Client: The target is small ribosomal subunit protein bS20, from the PVC group: MAEEKSEKNKKTRRPSPLKRDIQDERRRLHNKQFRSRVRTTIRVLQEALQASDKAKHTEMLSELFSLMDKGVKTGVFKQNKADRTKSRFAKTA

The starting nanobody, numbered sequentially along its chain, is: QVQLQESGGGLVQPGGSLRLSCAASGLTDSILNMGWFRQAPGKEREFVAMIIVMIDIPDYADSVKGRFTISRDNGKNTVYLQMDSLKPEDTAVYYCAAVRSVGSSFYRAELIDSWGQGTQVTVSS

Consultant: All structures and binding outcomes here are computational estimates, and none has been measured.

Client: In the binder's CDR2, P58 makes a backbone hydrogen bond to target R39. With P58T, would you predict a stronger or weaker binder?

Consultant: Weaker, so the baseline stays. Threonine keeps that bond and binder I55 reaches target K81, but binder I52 loses contact with R39. Proline's rigidity may help shape the loop.

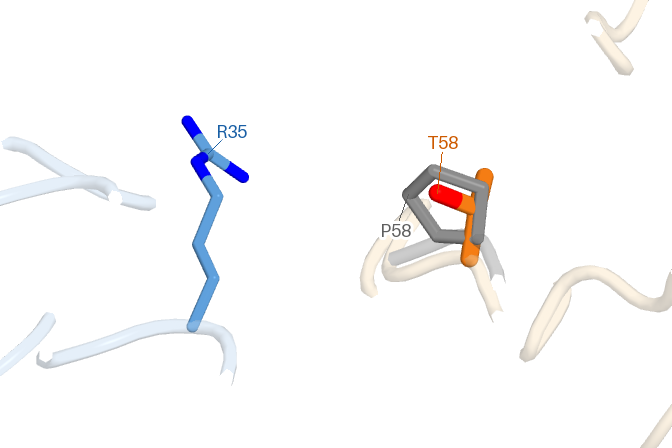
P58T near target R35, with the old side chain gray, the new one orange and target residues blue. Only one of the repeated predictions is pictured each time, with dashes for its possible hydrogen bonds; only those that persist from model to model count as bonds in the text.

Client: N33 in CDR1 grazes target Q46, while V102 in CDR3 nestles among target L49, R88, F89 and T92. Any predicted benefit from N33L with V102Y?

Consultant: None. The pair is a major liability, leaving no reliable modelled complex. Tyrosine may be too large for the valine's niche, though either change could be responsible.

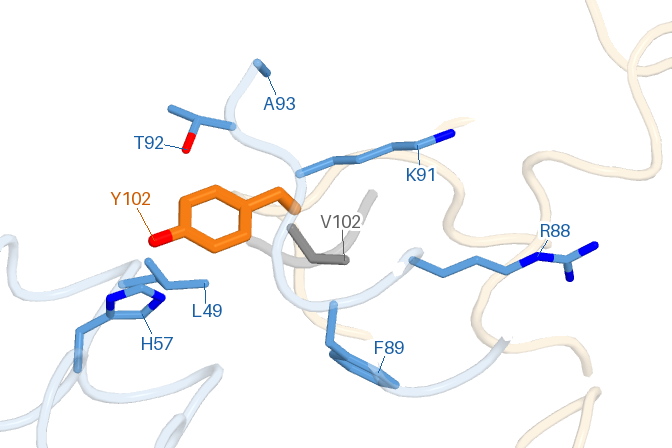
V102Y among target L49, R88, F89 and T92.

Client: In CDR1, S30 bonds through its backbone to target R88, and L32 lies against that arginine. Would S30N with L32P be a gain or a loss?

Consultant: A large predicted loss, with no trustworthy pose. Proline restricts the backbone and lacks leucine's reach, which could disturb the loop, but its effect is not isolated.

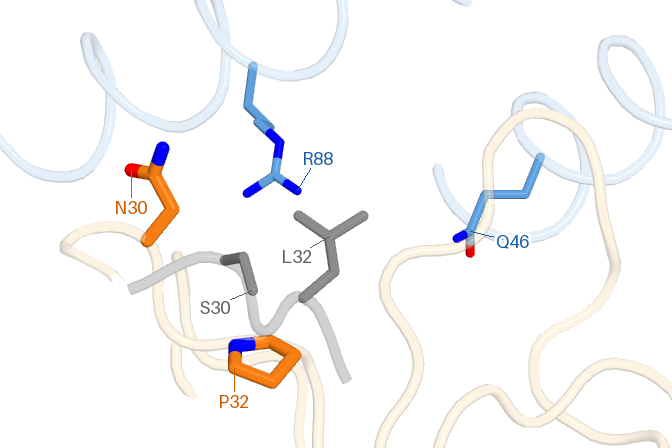
S30N and L32P overlaid on the baseline pose, near target Q46 and R88.

Client: I57 in CDR2 sits among target R35, V38, R39 and F77, and S105 in CDR3 brushes target Q50. Describe the change in predicted affinity from I57T with S105T.

Consultant: It falls sharply, and the binder's placement becomes uncertain. I suspect the smaller, polar threonine suits the greasy patch around V38 and F77 poorly, although S105T may contribute.

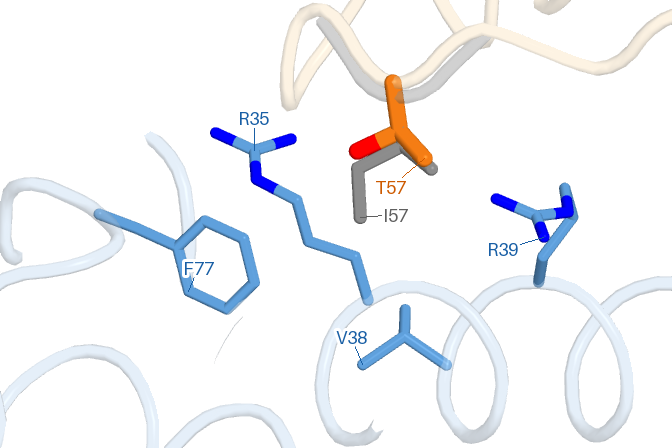
I57T overlaid on the baseline pose, among target R35, V38, R39 and F77.

Client: Take L32 alone, resting against target R88. Would swapping the baseline for L32K improve our hit?

Consultant: No, it is a severe predicted setback, without a dependable pose. Leucine can cover the hydrocarbon part of an arginine, whereas lysine brings a positive charge that R88 probably repels.

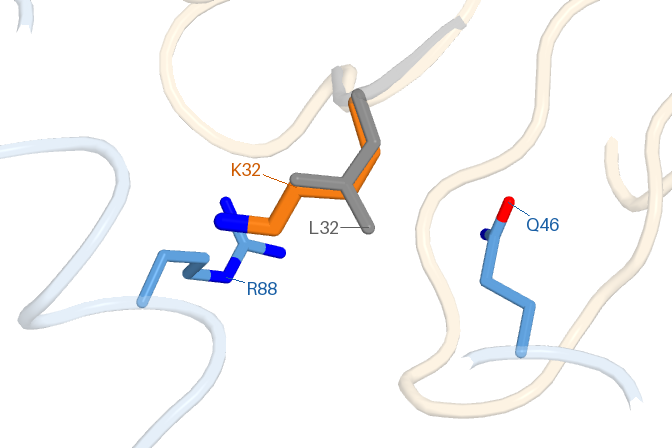
L32K overlaid on the baseline pose, near target Q46 and R88.

Client: Back to I57, which touches target R35, V38, R39 and F77. Is I57A stronger or weaker?

Consultant: Much weaker in the prediction, with no convincing complex. Alanine is still nonpolar, so the likely problem is the space it leaves empty.

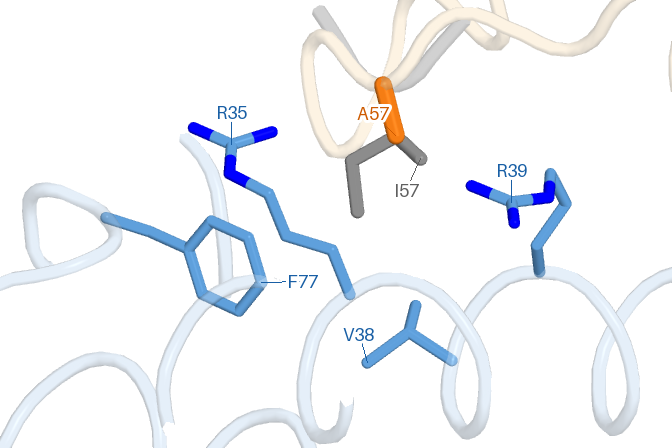
I57A overlaid on the baseline pose, among target R35, V38, R39 and F77.

Client: D59 in CDR2 lies against target R39 and forms a salt bridge with it. Any benefit from D59I?

Consultant: None. It is predicted to be a serious liability, and no clear binding mode emerges. Isoleucine cannot pair with arginine's charge, which suggests the bridge is an anchor.

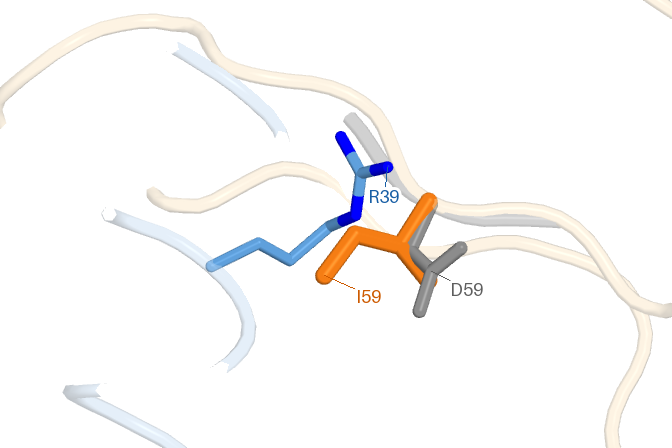
D59I overlaid on the baseline pose, beside target R39.

Client: D56, also in CDR2, forms a salt bridge with target K81. Is D56T a gain or a loss?

Consultant: A heavy predicted loss, leaving the pose unresolved. Threonine removes a negative charge near a basic surface, and its branching might also alter the loop's turn.

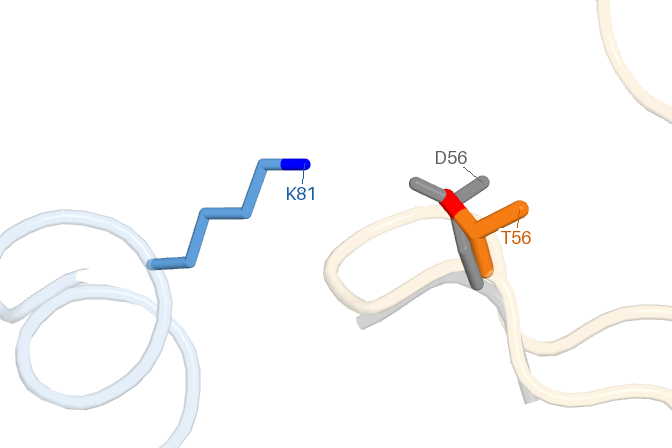
D56T overlaid on the baseline pose, near target K81.

Client: M54 in CDR2 rests against target R84, T85 and R88. What does M54D do to predicted affinity?

Consultant: It rises, and this design becomes the baseline. D54 stays against both arginines and forms salt bridges with them, while binder D29 gains backbone hydrogen bonds to both. Charge pairing apparently outweighs the losses, which include binder D56's bridge to K81, I52's contact with R39 and R100's backbone bond to R88.

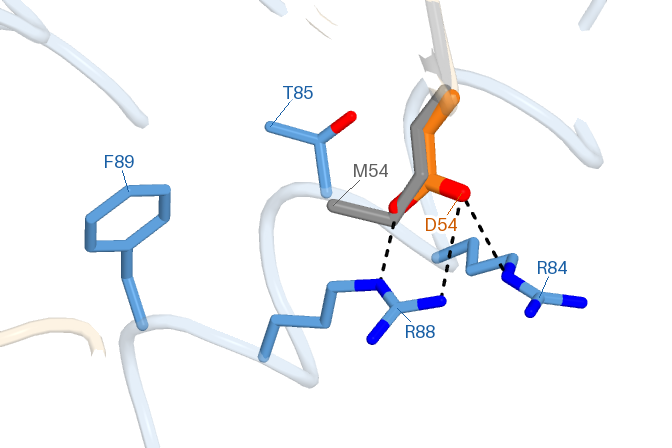
M54D among target R84, T85, R88 and F89.

Client: D54 now bridges target R84 and R88, and its neighbour I55 touches target F77 and K81. Would D54L with I55Y improve on the baseline?

Consultant: No, it is a major predicted setback, with no credible pose. Leucine cannot make the salt bridges and tyrosine may crowd the site, but their effects cannot be separated.

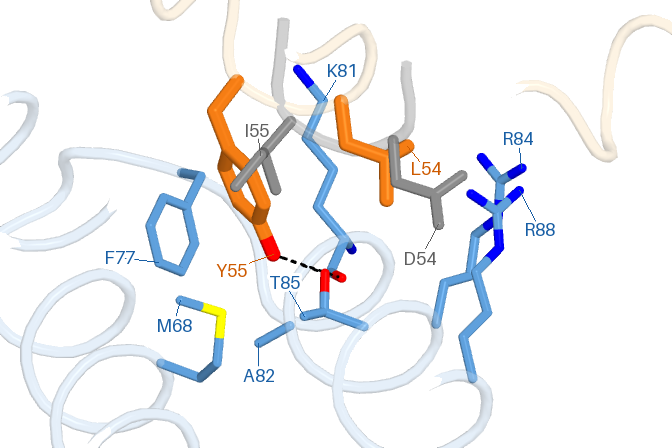
D54L and I55Y near target M68, F77, K81, R84 and R88.

Client: In this baseline, D56 has no lasting contact with the target. Is D56L stronger or weaker?

Consultant: Much weaker, by prediction. Leucine finds no stable partner either. Binder I31 gains a backbone bond to target R88, while I57 loses target F77. The contacts hardly explain so large a drop. Since threonine also fares badly, aspartate may support the loop's shape or the overall charge attraction.

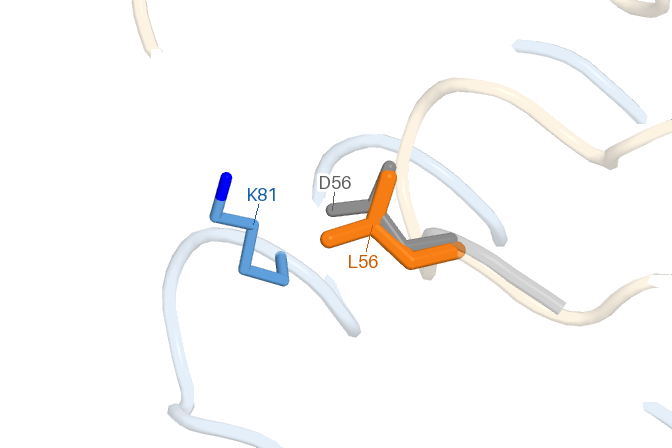
D56L near target K81.

Client: N33 skims target Q46, and I52 in CDR2 leans on target I42. Any benefit from N33D with I52V?

Consultant: None. Together they are a large predicted liability, with no reliable placement. Valine may fall short of I42, or aspartate may be unwelcome at 33.

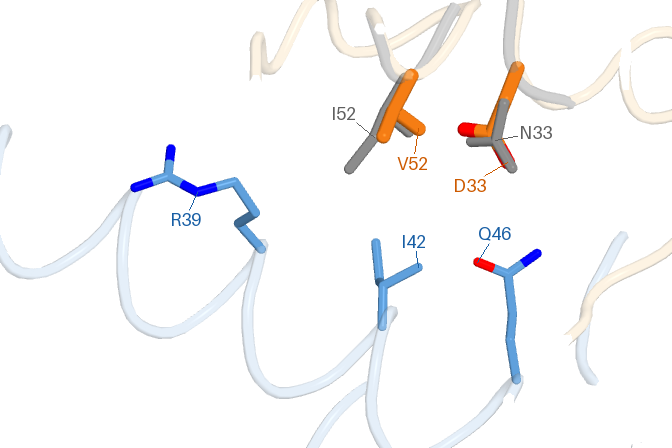
N33D and I52V overlaid on the baseline pose, near target R39, I42 and Q46.

Client: P58 has its backbone bond to target R39, and G103 in CDR3 only grazes target L49 and Q50. Is P58D with G103R a gain or a loss?

Consultant: A predicted gain, and both changes join M54D in the baseline. D58 keeps the bond, and R103 makes a backbone hydrogen bond to Q50. Binder I55 reaches target M68, and I31 bonds to target R88 as D29 releases it. Extra negative charge near R39 could offset losing proline, or CDR3 could sit better; neither change earns the credit alone.

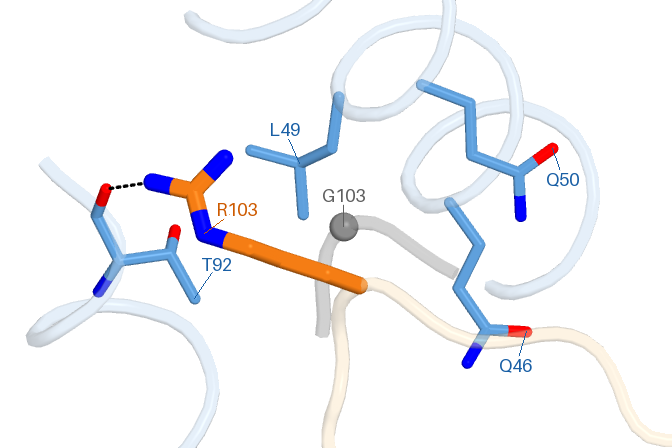
G103R near target Q46, L49, Q50 and T92.

Client: D54 pairs with target R84 and R88, and R100 in CDR3 again bonds to R88 through its backbone. How does predicted affinity respond to D54A with R100L?

Consultant: It falls. L100 preserves the backbone bond, but A54 merely brushes target K81 and T85. Binder D56 recovers its bridge to K81, while D29 and I31 lose their bonds to the arginines. The missing salt bridges at 54 are the likelier cause, though R100L may play a part.

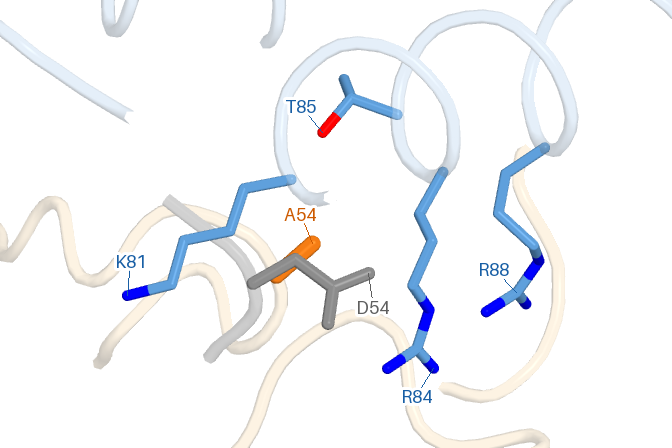
D54A among target K81, R84, T85 and R88.

Client: I57 still sits among target R35, V38, R39 and F77. Would I57W improve our hit?

Consultant: No, it is a steep predicted setback, and the complex cannot be modelled with confidence. Tryptophan is probably too bulky. Together with the alanine result, this suggests a site closely matched to isoleucine's size.

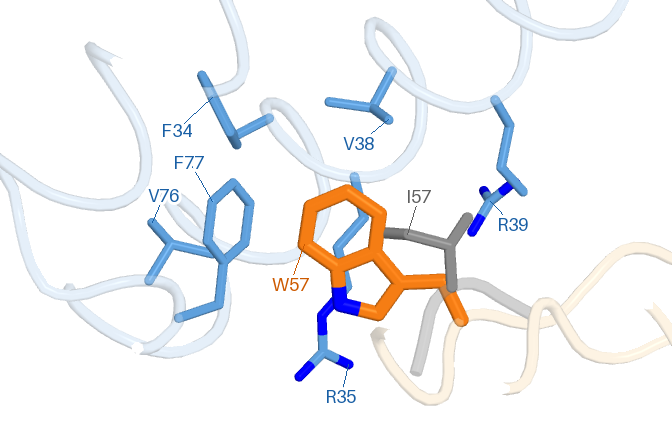
I57W among target F34, R35, V38, R39, V76 and F77.

Client: D29 in CDR1 makes a backbone hydrogen bond to target R84. Is D29S stronger or weaker?

Consultant: Neither; predicted binding is comparable, and the baseline keeps D29. Serine retains that bond and adds one to target R88. Because the backbone makes the contact, the side chain's charge probably matters little.

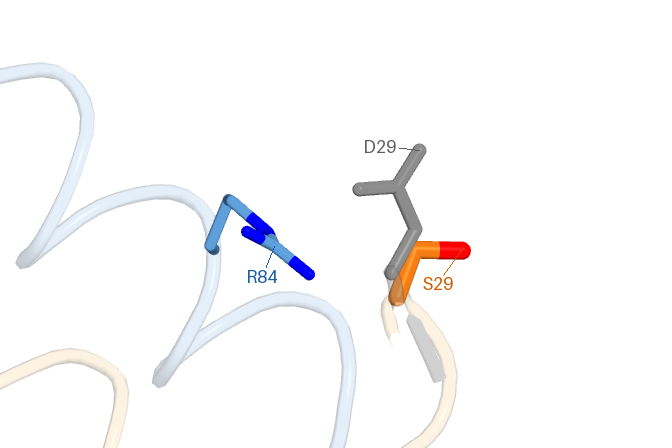
D29S beside target R84.

Client: Consider D54 alone, with its bridges to target R84 and R88. Any benefit from D54Y?

Consultant: None. It is a major predicted liability. Tyrosine still touches R84, but both bridges disappear, as do the backbone bonds from binder D29, I31 and V102 to target R84, R88 and Q46, respectively. The ring seems to cost both charge pairing and the fit of the other loops.

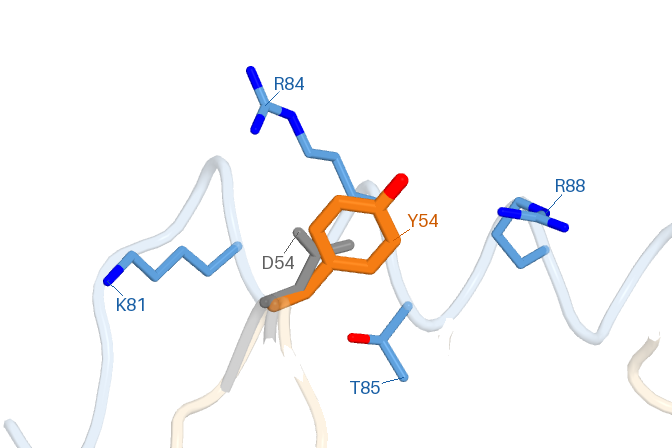
D54Y among target K81, R84, T85 and R88.

Client: In CDR3, R108 lightly touches target Q50, and A109 has no persistent contact. Is R108D with A109P a gain or a loss?

Consultant: Neither one in the prediction, so the baseline stands. Neither new residue engages the target steadily, although binder R103 adds a hydrogen bond to the backbone of target L49. These positions probably tolerate the changes because they lie at the margin of the interface.

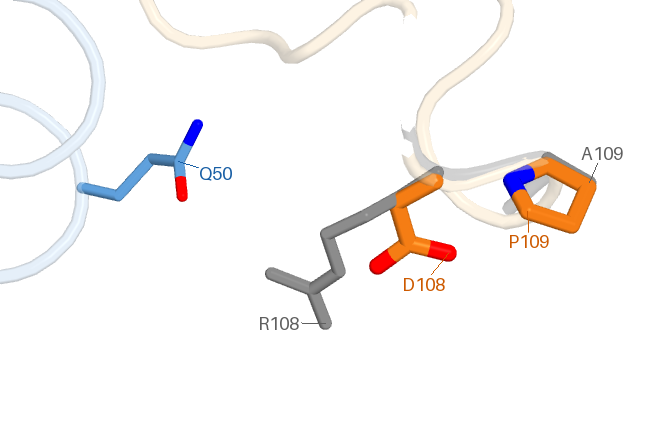
R108D and A109P near target Q50.

Client: Which design comes out best overall?

Consultant: The one carrying M54D, P58D and G103R. It is predicted to bind far better than the start, with a confidently modelled interface. Its sequence is: QVQLQESGGGLVQPGGSLRLSCAASGLTDSILNMGWFRQAPGKEREFVAMIIVDIDIDDYADSVKGRFTISRDNGKNTVYLQMDSLKPEDTAVYYCAAVRSVRSSFYRAELIDSWGQGTQVTVSS

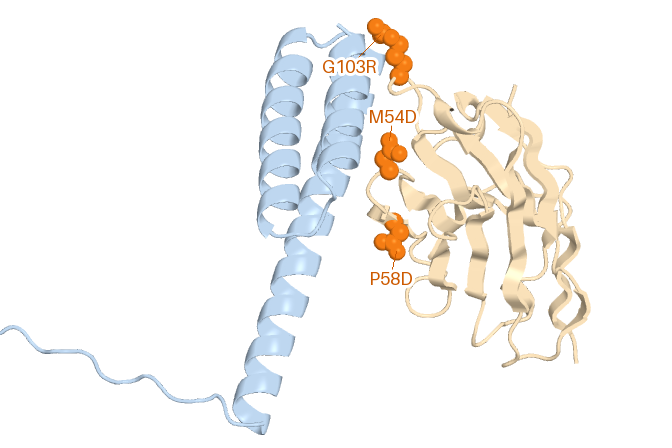
The final complex, with the target pale blue, the binder pale orange and side chains that differ from the start as orange spheres.

Client: What does this target want from a binder?

Consultant: The predictions favor an acidic CDR2 facing its arginine-rich helices: aspartate at binder position 54 for target R84 and R88, and at 59 for target R39. They also favor keeping D56, even without a steady salt bridge. D58 and R103 are supported only as a pair.

Between the charges, they favor medium-sized hydrophobic side chains, most clearly I57 against target V38 and F77, and L32 against R88 and F89. Binder I52 on target I42, I55 on M68 and F77, and V102 among L49, F89 and T92 look worth keeping, though they are changed only alongside other residues. Backbone bonds from CDR1 to R84 and R88, and from CDR3 to Q46 and Q50, complete the modelled grip.

They argue against a positive charge at 32, against shrinking or enlarging I57, and against replacing the aspartates at 54, 56 or 59 with uncharged residues. Positions 29, 108 and 109 appear to leave room for variation.